User: Here is a 65-residue minibinder for a bacterial trans-hexaprenyltranstransferase.

Target: MEKMRMFGEKIGIAFQIKDDMFDFGTDDVGKPLGIDIKEKKVTLPLIYVLNHAESSEKKRMMSMVKNHNDDPKKIAEIISFVKSNGGLQYAQTQMEKYQQAAFDILNTFPPSEARTGLEQLVRYTTERNK

Starting design: RSKLELVRERFEEVAREYGDSEGFEALLNVLMYLVDKDPSLEDFVIRVFERMINDPDFLEALKSQ

This is the structural model for those sequences.
Amino acid sequence: MEKMRMFGEKIGIAFQIKDDMFDFGTDDVGKPLGIDIKEKKVTLPLIYVLNHAESSEKKRMMSMVKNHNDDPKKIAEIISFVKSNGGLQYAQTQMEKYQQAAFDILNTFPPSEARTGLEQLVRYTTERNK
Amino acid sequence: RSKLELVRERFEEVAREYGDSEGFEALLNVLMYLVDKDPSLEDFVIRVFERMINDPDFLEALKSQ
């Protein structure tokens, strides 16, 4: 039972990271972008680039998230900032780390059709386009 | 009643029988979220639920930890 709780946590985190990445337009055209930004949600790709930005740029971007979160031009600028500074690449690496942790837990179980199904679920969390 | 709803209810019954853990709840949440995001995955999600609830050796392995 403890292993399954840990598995659920790892896959849930990987799933959330993938979801956060969609806000910045990974491979999908035609979905609205910046919904999290519009709601003032600071997610992993944005957190990463803010933590690695120069002070003045960090302050400017944080002000835009807080005070201009409903301005489409500012949302686009925040998205461009994240994409240009490696935010999506970092998020991808972190998602894959949690995905591997989930696989490692499954590998401690005897082979079964149930384990195979859960392995397919884990692969889908990172391969999905929605 | 949809097949997904029947399988979800069956999974909840199994989770209660096996000690209704946070792990089963987390799995349920992930699987239902997948179908919400991509309805074409309904059959895949149903199969994942069915494989788990119909595999007593797997369910027993869950309890051993």
């Amino acid at each position: 039972m403890e292993k399954m709780r840990m598995f659920g946590e790892k896959i849930g985190i990987a799933f959330q990271i993938k979801d956060d990445m969609f806000d910045f337009g990974t491979d999908d055209v035609g979905k609205p972008l910046g919904i999290d930004i519009k709601e003032k949600k600071v997610t992993l790709p944005l957190i990463y680039v803010l933590n690695h930005a120069e002070s003045s740029e960090k302050k400017r971007m944080m002000s835009m998230v807080k005070n201009h979160n409903d301005d489409p031009k500012k949302i686009a600028e925040i998205i461009s900032f994240v994409k240009s500074n490696g935010g999506l690449q970092y998020a991808q690496t972190q998602m894959e780390k949690y995905q591997q942790a989930a696989f490692d837990i499954l590998n401690t179980f005897p082979p079964s059709e149930a384990r195979t199904g859960l392995e397919q679920l884990v692969r889908y969390t990172t391969e999905r386009n929605k | 009643r949809s097949k997904l709803e029947l399988v979800r209810e069956r999974f909840e019954e199994v989770a209660r029988e096996y000690g209704d853990s946070e792990g089963f709840e987390a799995l349920l949440n992930v699987l239902m979220y997948l179908v919400d995001k991509d309805p074409s995955l309904e059959d895949f999600v149903i199969r994942v639920f069915e494989r788990m609830i119909n595999d007593p050796d797997f369910l027993e392995a869950l309890k051993s930890q």

How does the design sit on the target?

Model: Every structure and outcome here is a computational prediction, not an assay result. The binder lies across a mostly helical surface. From its second helix, Leu27 meets target Met4, Phe7 and Leu118, while Val30, Tyr33 and Leu34 gather around target Phe15. Its third helix sets Phe44 against target Gln120 and Leu121, and Arg51 against target Glu113 and Ala114. Its fourth brings Phe58 to target Phe109, Ala114 and Leu118. All edits are to the binder, and each mutant is compared with the best design so far, the parent sequence.

User: Which direction does binding move with p.Leu34Met and p.Met52Arg?

Model: Downward, in the prediction. Binder Leu34 rests on target Phe15 and Tyr124, and binder Met52 on target Leu118. The mutant has no reliable placement. A charge beside that leucine may be costly, but the two edits cannot be judged separately.

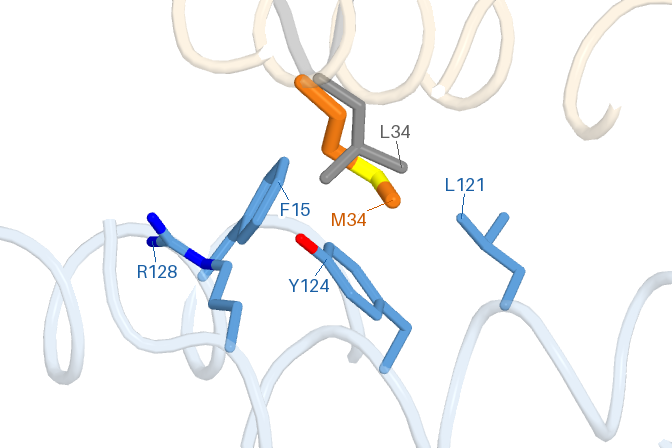
Edit p.Leu34Met, overlaid on the parent pose near target Phe15 and Tyr124, with the old side chain gray, the new one orange and target residues blue. Here and below, any dashes link polar atoms that lie close in one sampled model; only those that persist from model to model count as bonds in the text.

User: Any binding benefit from p.Phe44Glu with p.Phe58Ile?

Model: None; the pair is a predicted liability. It removes the rings covering target Leu121 and the target patch around Phe109, and the binding mode becomes uncertain. Losing hydrophobic cover while adding a carboxylate is a plausible cause.

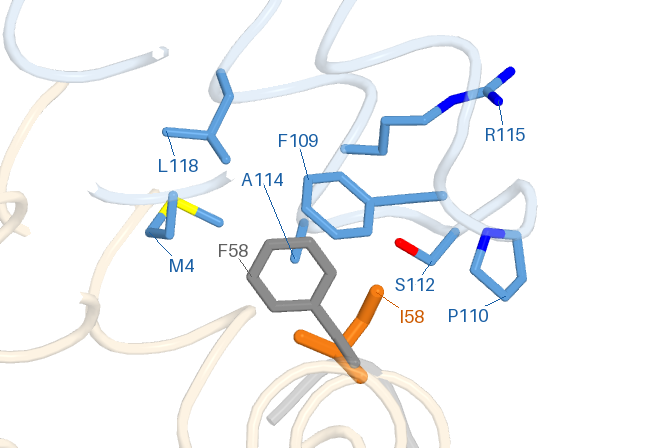
Edit p.Phe58Ile beside target Phe109, Ala114 and Leu118.

User: Which binds more tightly, the mutant with p.Ala26Ser and p.Ser40Glu or the parent sequence?

Model: The mutant is predicted to, so both edits carry forward. Binder Ser26 lies against target Gly8 just as alanine does, and binder position 40 has no consistent contact before or after. The contacts leave this gain unexplained.

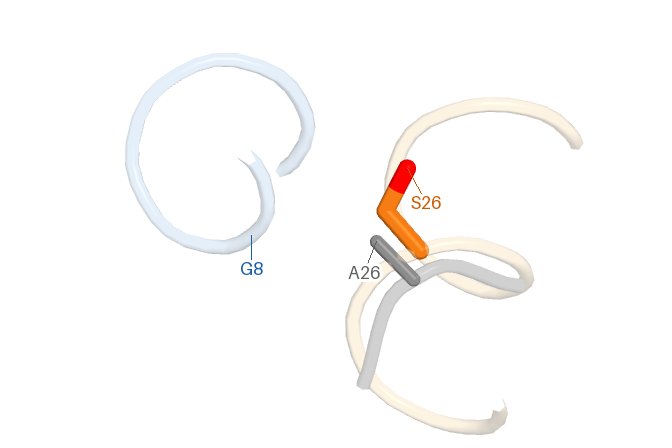
Edit p.Ala26Ser beside target Gly8.

User: Before I put p.Glu22Pro on the order sheet, does it hurt binding?

Model: No, it helps predicted binding greatly, and it joins the parent sequence. Binder Glu22 only grazes target Arg5, whereas proline rests against target Glu2. Binder Ser26 gains a hydrogen bond to that glutamate and contact with target Met4, and binder Val30 reaches target Phe7. Some contacts go, including the backbone hydrogen bond from binder Leu62 to target Met1. Proline suits the start of a helix, and in this sequence it may help seat the second one.

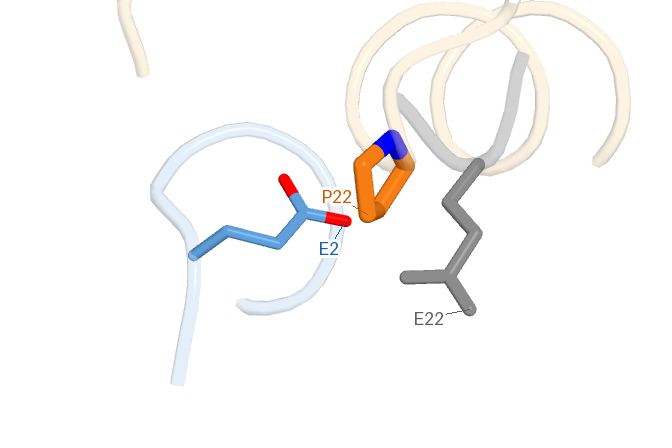
Edit p.Glu22Pro beside target Glu2, with the old binder overlaid on the new pose.

User: Is p.Pro56Gly a favorable change for binding?

Model: It is computed to be neutral, and is not kept. Neither residue makes a lasting target contact from this spot at the start of the binder's fourth helix.

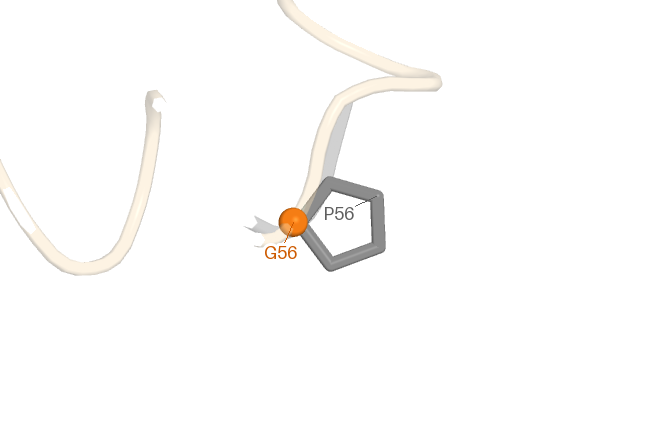
Edit p.Pro56Gly, with no target residue near enough to draw.

User: Do p.Leu34Ile and p.Arg51Leu push affinity up or down?

Model: Far down, as modelled. Binder position 34 still touches target Phe15, and position 51 still touches target Glu113 and Ala114. Elsewhere, binder Leu27 and Tyr33 gain contacts, but Pro22 and Ser26 let go of target Glu2, and Ser26 of target Met4. The harm may therefore come from reseating the second helix.

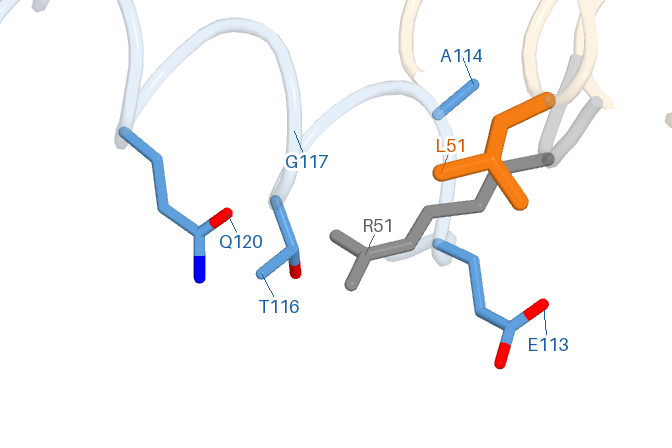
Edit p.Arg51Leu near target Glu113, Ala114 and Gln120.

User: Where does binding go with p.Leu27Pro, p.Arg51Lys, p.Asp55Glu and p.Phe58Leu?

Model: Sharply downward, by prediction. In the parent sequence, Leu27 and Phe58 both contact target Leu118, Arg51 lies against target Glu113, and Asp55 hydrogen-bonds to target Ser112. The mutant cannot be placed with confidence. Proline within a helix is a natural suspect because it breaks backbone hydrogen bonding, though any of the four could contribute.

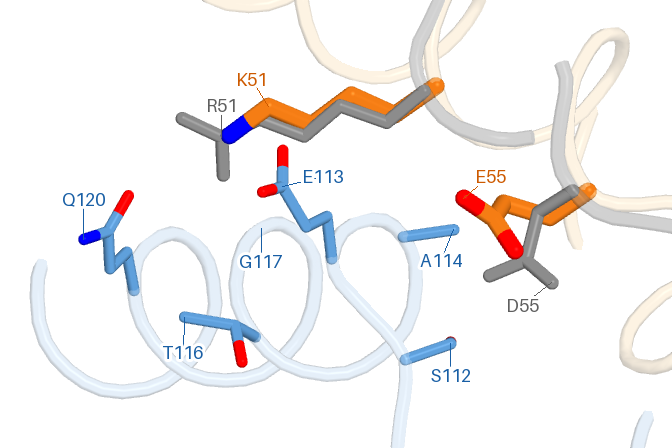
Edits p.Arg51Lys and p.Asp55Glu near target Ser112, Glu113 and Ala114.

User: Is anything gained from p.Leu31Met with p.Val45Tyr?

Model: No, expected binding falls steeply. Binder Leu31 and Val45 both brush target Leu121, and no dependable arrangement emerges for their replacements. With so little direct contact at stake, the new side chains may be disturbing the binder's own packing.

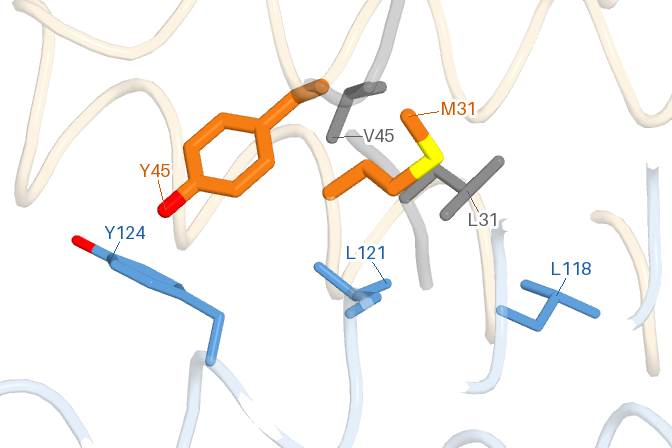
Edits p.Val45Tyr and p.Leu31Met near target Leu118, Leu121 and Tyr124.

User: Compare p.Leu31Trp plus p.Phe44Leu with the parent sequence: which binds more tightly?

Model: The parent sequence, by a wide predicted margin. Binder position 31, which skims target Leu118 and Leu121, takes on a large ring, while position 44 loses the ring facing target Gln120 and Leu121. Crowding is possible, but the mutant's position is too uncertain to tell.

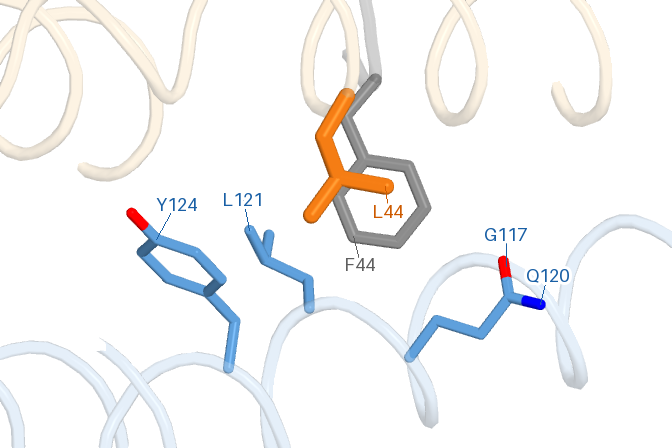
Edit p.Phe44Leu near target Gln120, Leu121 and Tyr124.

User: Before I order p.Lys37Arg, p.Glu40Lys, p.Phe44Trp and p.Met52Trp together, do they hurt?

Model: Yes, predicted binding suffers badly. In the parent sequence, Lys37 touches target Phe15, and Glu40 now forms a salt bridge with target Lys130. Reversing that charge could bring repulsion, and the tryptophans may be too bulky near target Leu121 and Ala114. There is no trustworthy structure to distinguish these ideas.

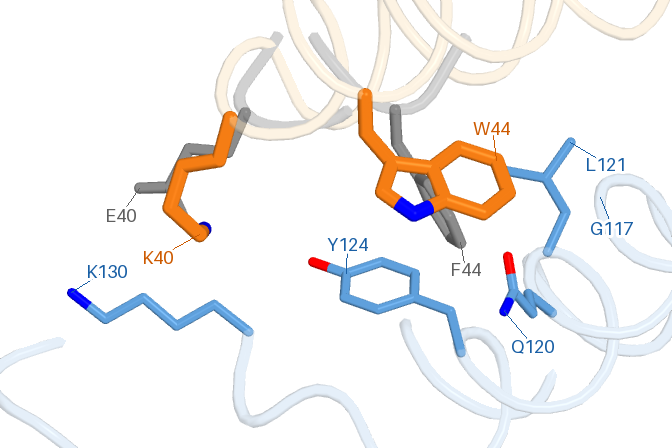
Edits p.Phe44Trp and p.Glu40Lys near target Leu121, Tyr124 and Lys130.

User: Is the combination of p.Ser26Tyr, p.Lys37Ile, p.Val45Met and p.Gln65Leu favorable?

Model: No, it is modelled as strongly unfavorable. The original side chains touch target Glu2, Phe15, Leu121 (lightly) and Lys3, respectively, and the mutant finds no clear pose. Tyrosine probably cannot reproduce serine's short hydrogen bond to target Glu2, but it is only one of four changes.

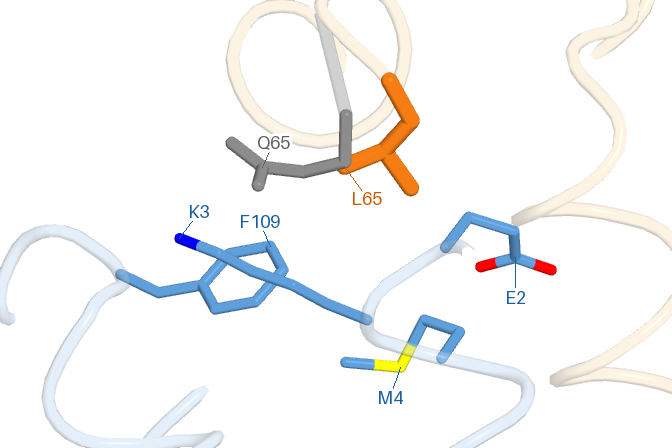
Edit p.Gln65Leu, overlaid on the parent pose near target Glu2, Lys3 and Phe109.

User: Would p.Ser26Met, p.Asp38Phe, p.Val45Leu and p.Asp55Thr raise or lower affinity?

Model: They lower predicted affinity a great deal. Binder Ser26 and Asp55 hydrogen-bond to target Glu2 and Ser112, binder Asp38 meets target Tyr124, and binder Val45 grazes target Leu121. The new contacts are unresolved, but replacing several polar groups at once may undo interactions that orient the binder.

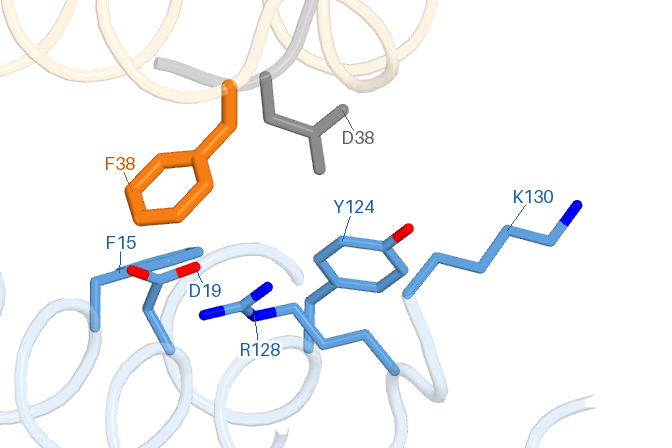
Edit p.Asp38Phe near target Phe15, Tyr124 and Lys130.

User: Which way does binding move with p.Ser26Phe and p.Asp38Trp?

Model: A long way downward, as computed. Binder Phe26 touches target Met1, Met4 and Arg5 but has no hydroxyl for target Glu2. Binder position 38 leaves target Tyr124 for Phe15, Gln16 and Asp19. Despite some gains elsewhere, binder Leu27 loses target Leu118 and binder Leu34 loses target Phe15. The large rings seem to make their contacts at the expense of existing ones.

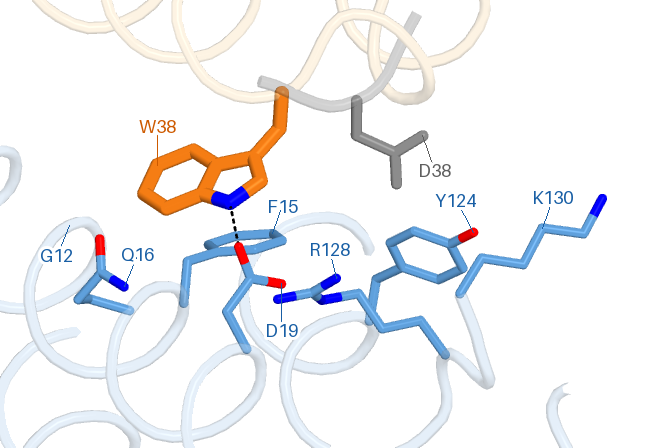
Edit p.Asp38Trp near target Phe15, Gln16, Asp19 and Tyr124.

User: Any benefit from p.Val30Leu, p.Phe44Ile, p.Arg51Lys and p.Met52Val?

Model: Yes, a predicted benefit, and all four enter the parent sequence. The longer binder Leu30 keeps target Phe7 and Gly8 and adds Ile11, while binder Lys51 adds a salt bridge to target Glu113. Binder Ile44 retains target Leu121 but not Gln120, and Val52, like the methionine, just skims target Ala114. Binder Phe58 gains target Arg115, and binder Leu27 loses target Leu118. Fuller hydrophobic packing and charge pairing could both help, though no single edit can take the credit.

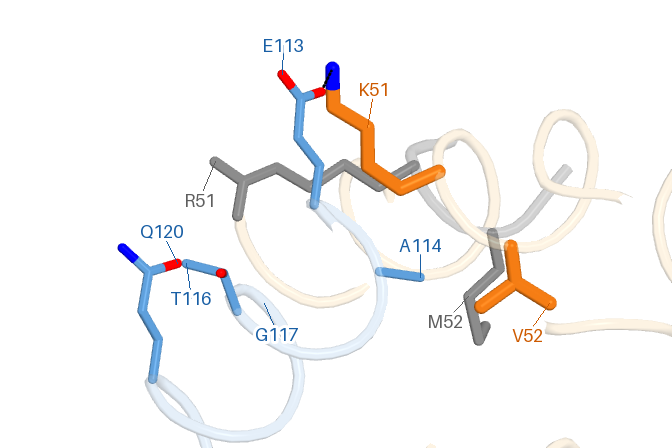
Edits p.Arg51Lys and p.Met52Val near target Glu113, Ala114 and Gly117.

User: Which is tighter, the parent sequence or a mutant with p.Pro22Glu and p.Lys51Asn?

Model: Neither; they look equivalent in the prediction, so the parent sequence stays. Binder Glu22 still touches target Glu2, now bringing like charges together, and binder Asn51 keeps its packing but loses the salt bridge to target Glu113. The contacts do not explain this tolerance, which suggests that neither the proline nor the bridge is essential in this background.

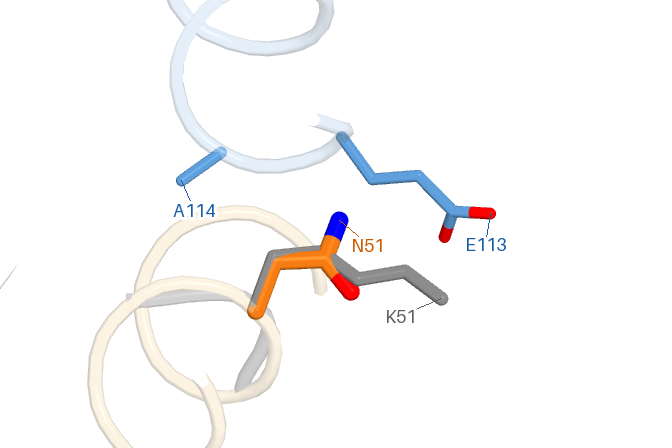
Edit p.Lys51Asn beside target Glu113 and Ala114.

User: If I order p.Lys37Arg, does binding suffer?

Model: No, it is expected to be essentially neutral, and it is not adopted. Arginine keeps lysine's contact with target Phe15 and adds a salt bridge to target Asp19, while binder Phe58 loses target Arg115. A surface charge pair may earn little when water competes for both partners.

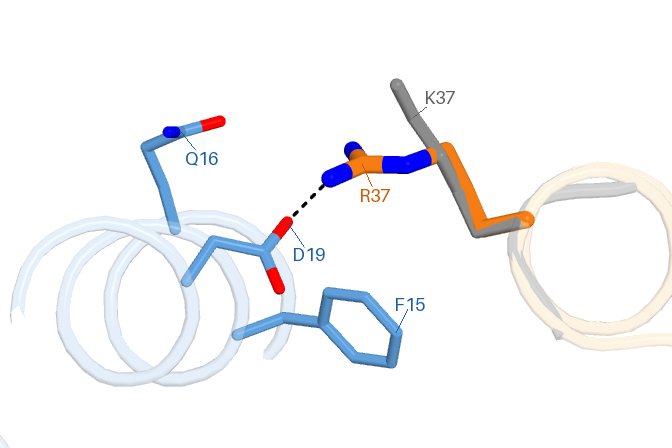
Edit p.Lys37Arg near target Phe15, Gln16 and Asp19.

User: Could you say whether p.Ser26Gln, p.Leu31Tyr, p.Lys51Asn and p.Gln65Arg are favorable together?

Model: They are predicted to be unfavorable. The binder shifts: position 26 loses its hydrogen bond to target Glu2, position 51 its bridge to target Glu113, and position 65 its hydrogen bond to the backbone of target Lys3. Binder Tyr31 and Arg65 hold no steady contact, and binder Leu30 slides from target Phe7 and Gly8 toward Phe15. The lost polar contacts may jointly keep the helices in register.

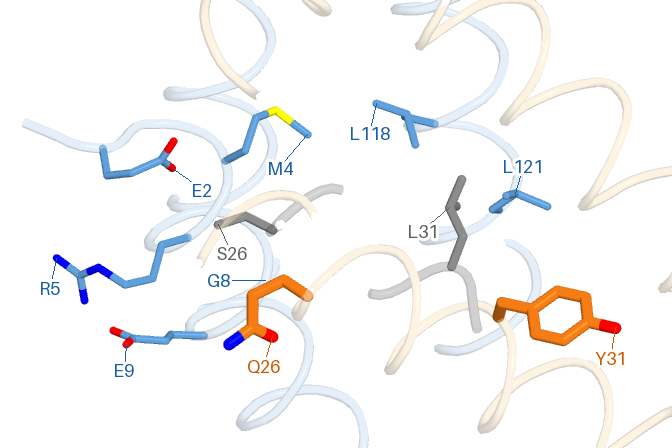
Edits p.Ser26Gln and p.Leu31Tyr near target Glu2, Arg5, Gly8 and Leu121.

User: In your view, does p.Leu27Tyr push affinity up or down?

Model: Down, and the predicted drop is large. Tyrosine keeps leucine's contact with target Met4 and adds target Leu118, and the backbone of binder Gly23 gains a hydrogen bond to target Glu2. Those contacts do not account for the loss. Perhaps a bulky ring with a hydroxyl fits this hydrophobic spot poorly.

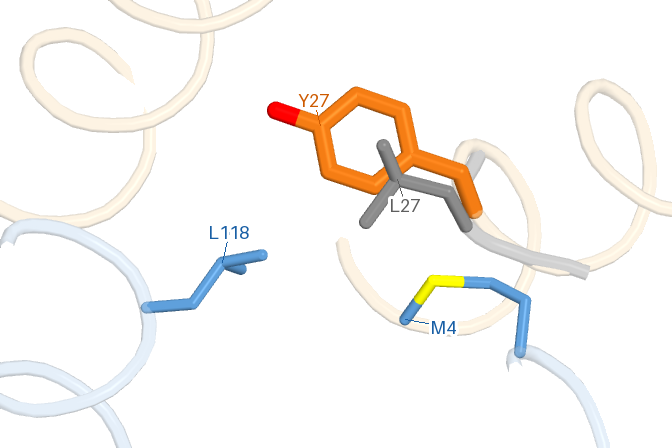
Edit p.Leu27Tyr beside target Met4 and Leu118.

User: Which design comes out best overall?

Model: The one carrying p.Glu22Pro, p.Ala26Ser, p.Val30Leu, p.Ser40Glu, p.Phe44Ile, p.Arg51Lys and p.Met52Val. It is predicted to bind far better than the starting design, with a confidently modelled interface.

Final design: RSKLELVRERFEEVAREYGDSPGFESLLNLLMYLVDKDPELEDIVIRVFEKVINDPDFLEALKSQ

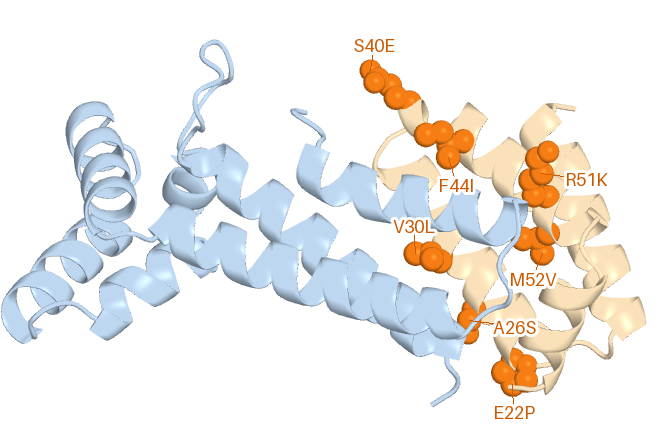
The whole final complex, with the target pale blue, the binder pale orange and side chains that differ from the start as orange spheres.

User: What does this target want from a binder?

Model: The predictions favor a hydrophobic center of mostly medium-sized aliphatic side chains. Binder Leu27 and Leu62 cover target Met4, binder Leu30 covers target Phe7 and Ile11, and binder Leu34, Leu41, Ile44 and Val48 spread over target Phe15, Tyr124, Leu121 and Leu118. Binder Phe58 supplies a ring against target Phe109 and Ala114.

Around that center, they favor a small hydrogen-bonding residue at binder position 26, facing target Glu2. Binder Asp38, Glu40, Asp55 and Gln65 provide polar partners for target Tyr124, Lys130, Ser112 and the Lys3 backbone, respectively. Binder Pro22 brings a large predicted gain when introduced, although it and Lys51 can later be replaced together without evident cost.

They disfavor tyrosine at binder position 27, the only harmful edit seen on its own. With less certainty, since the edits come in groups, they also disfavor bulky residues at binder positions 26, 31, 38 and 45, proline within the second helix, and new charges in the hydrophobic center.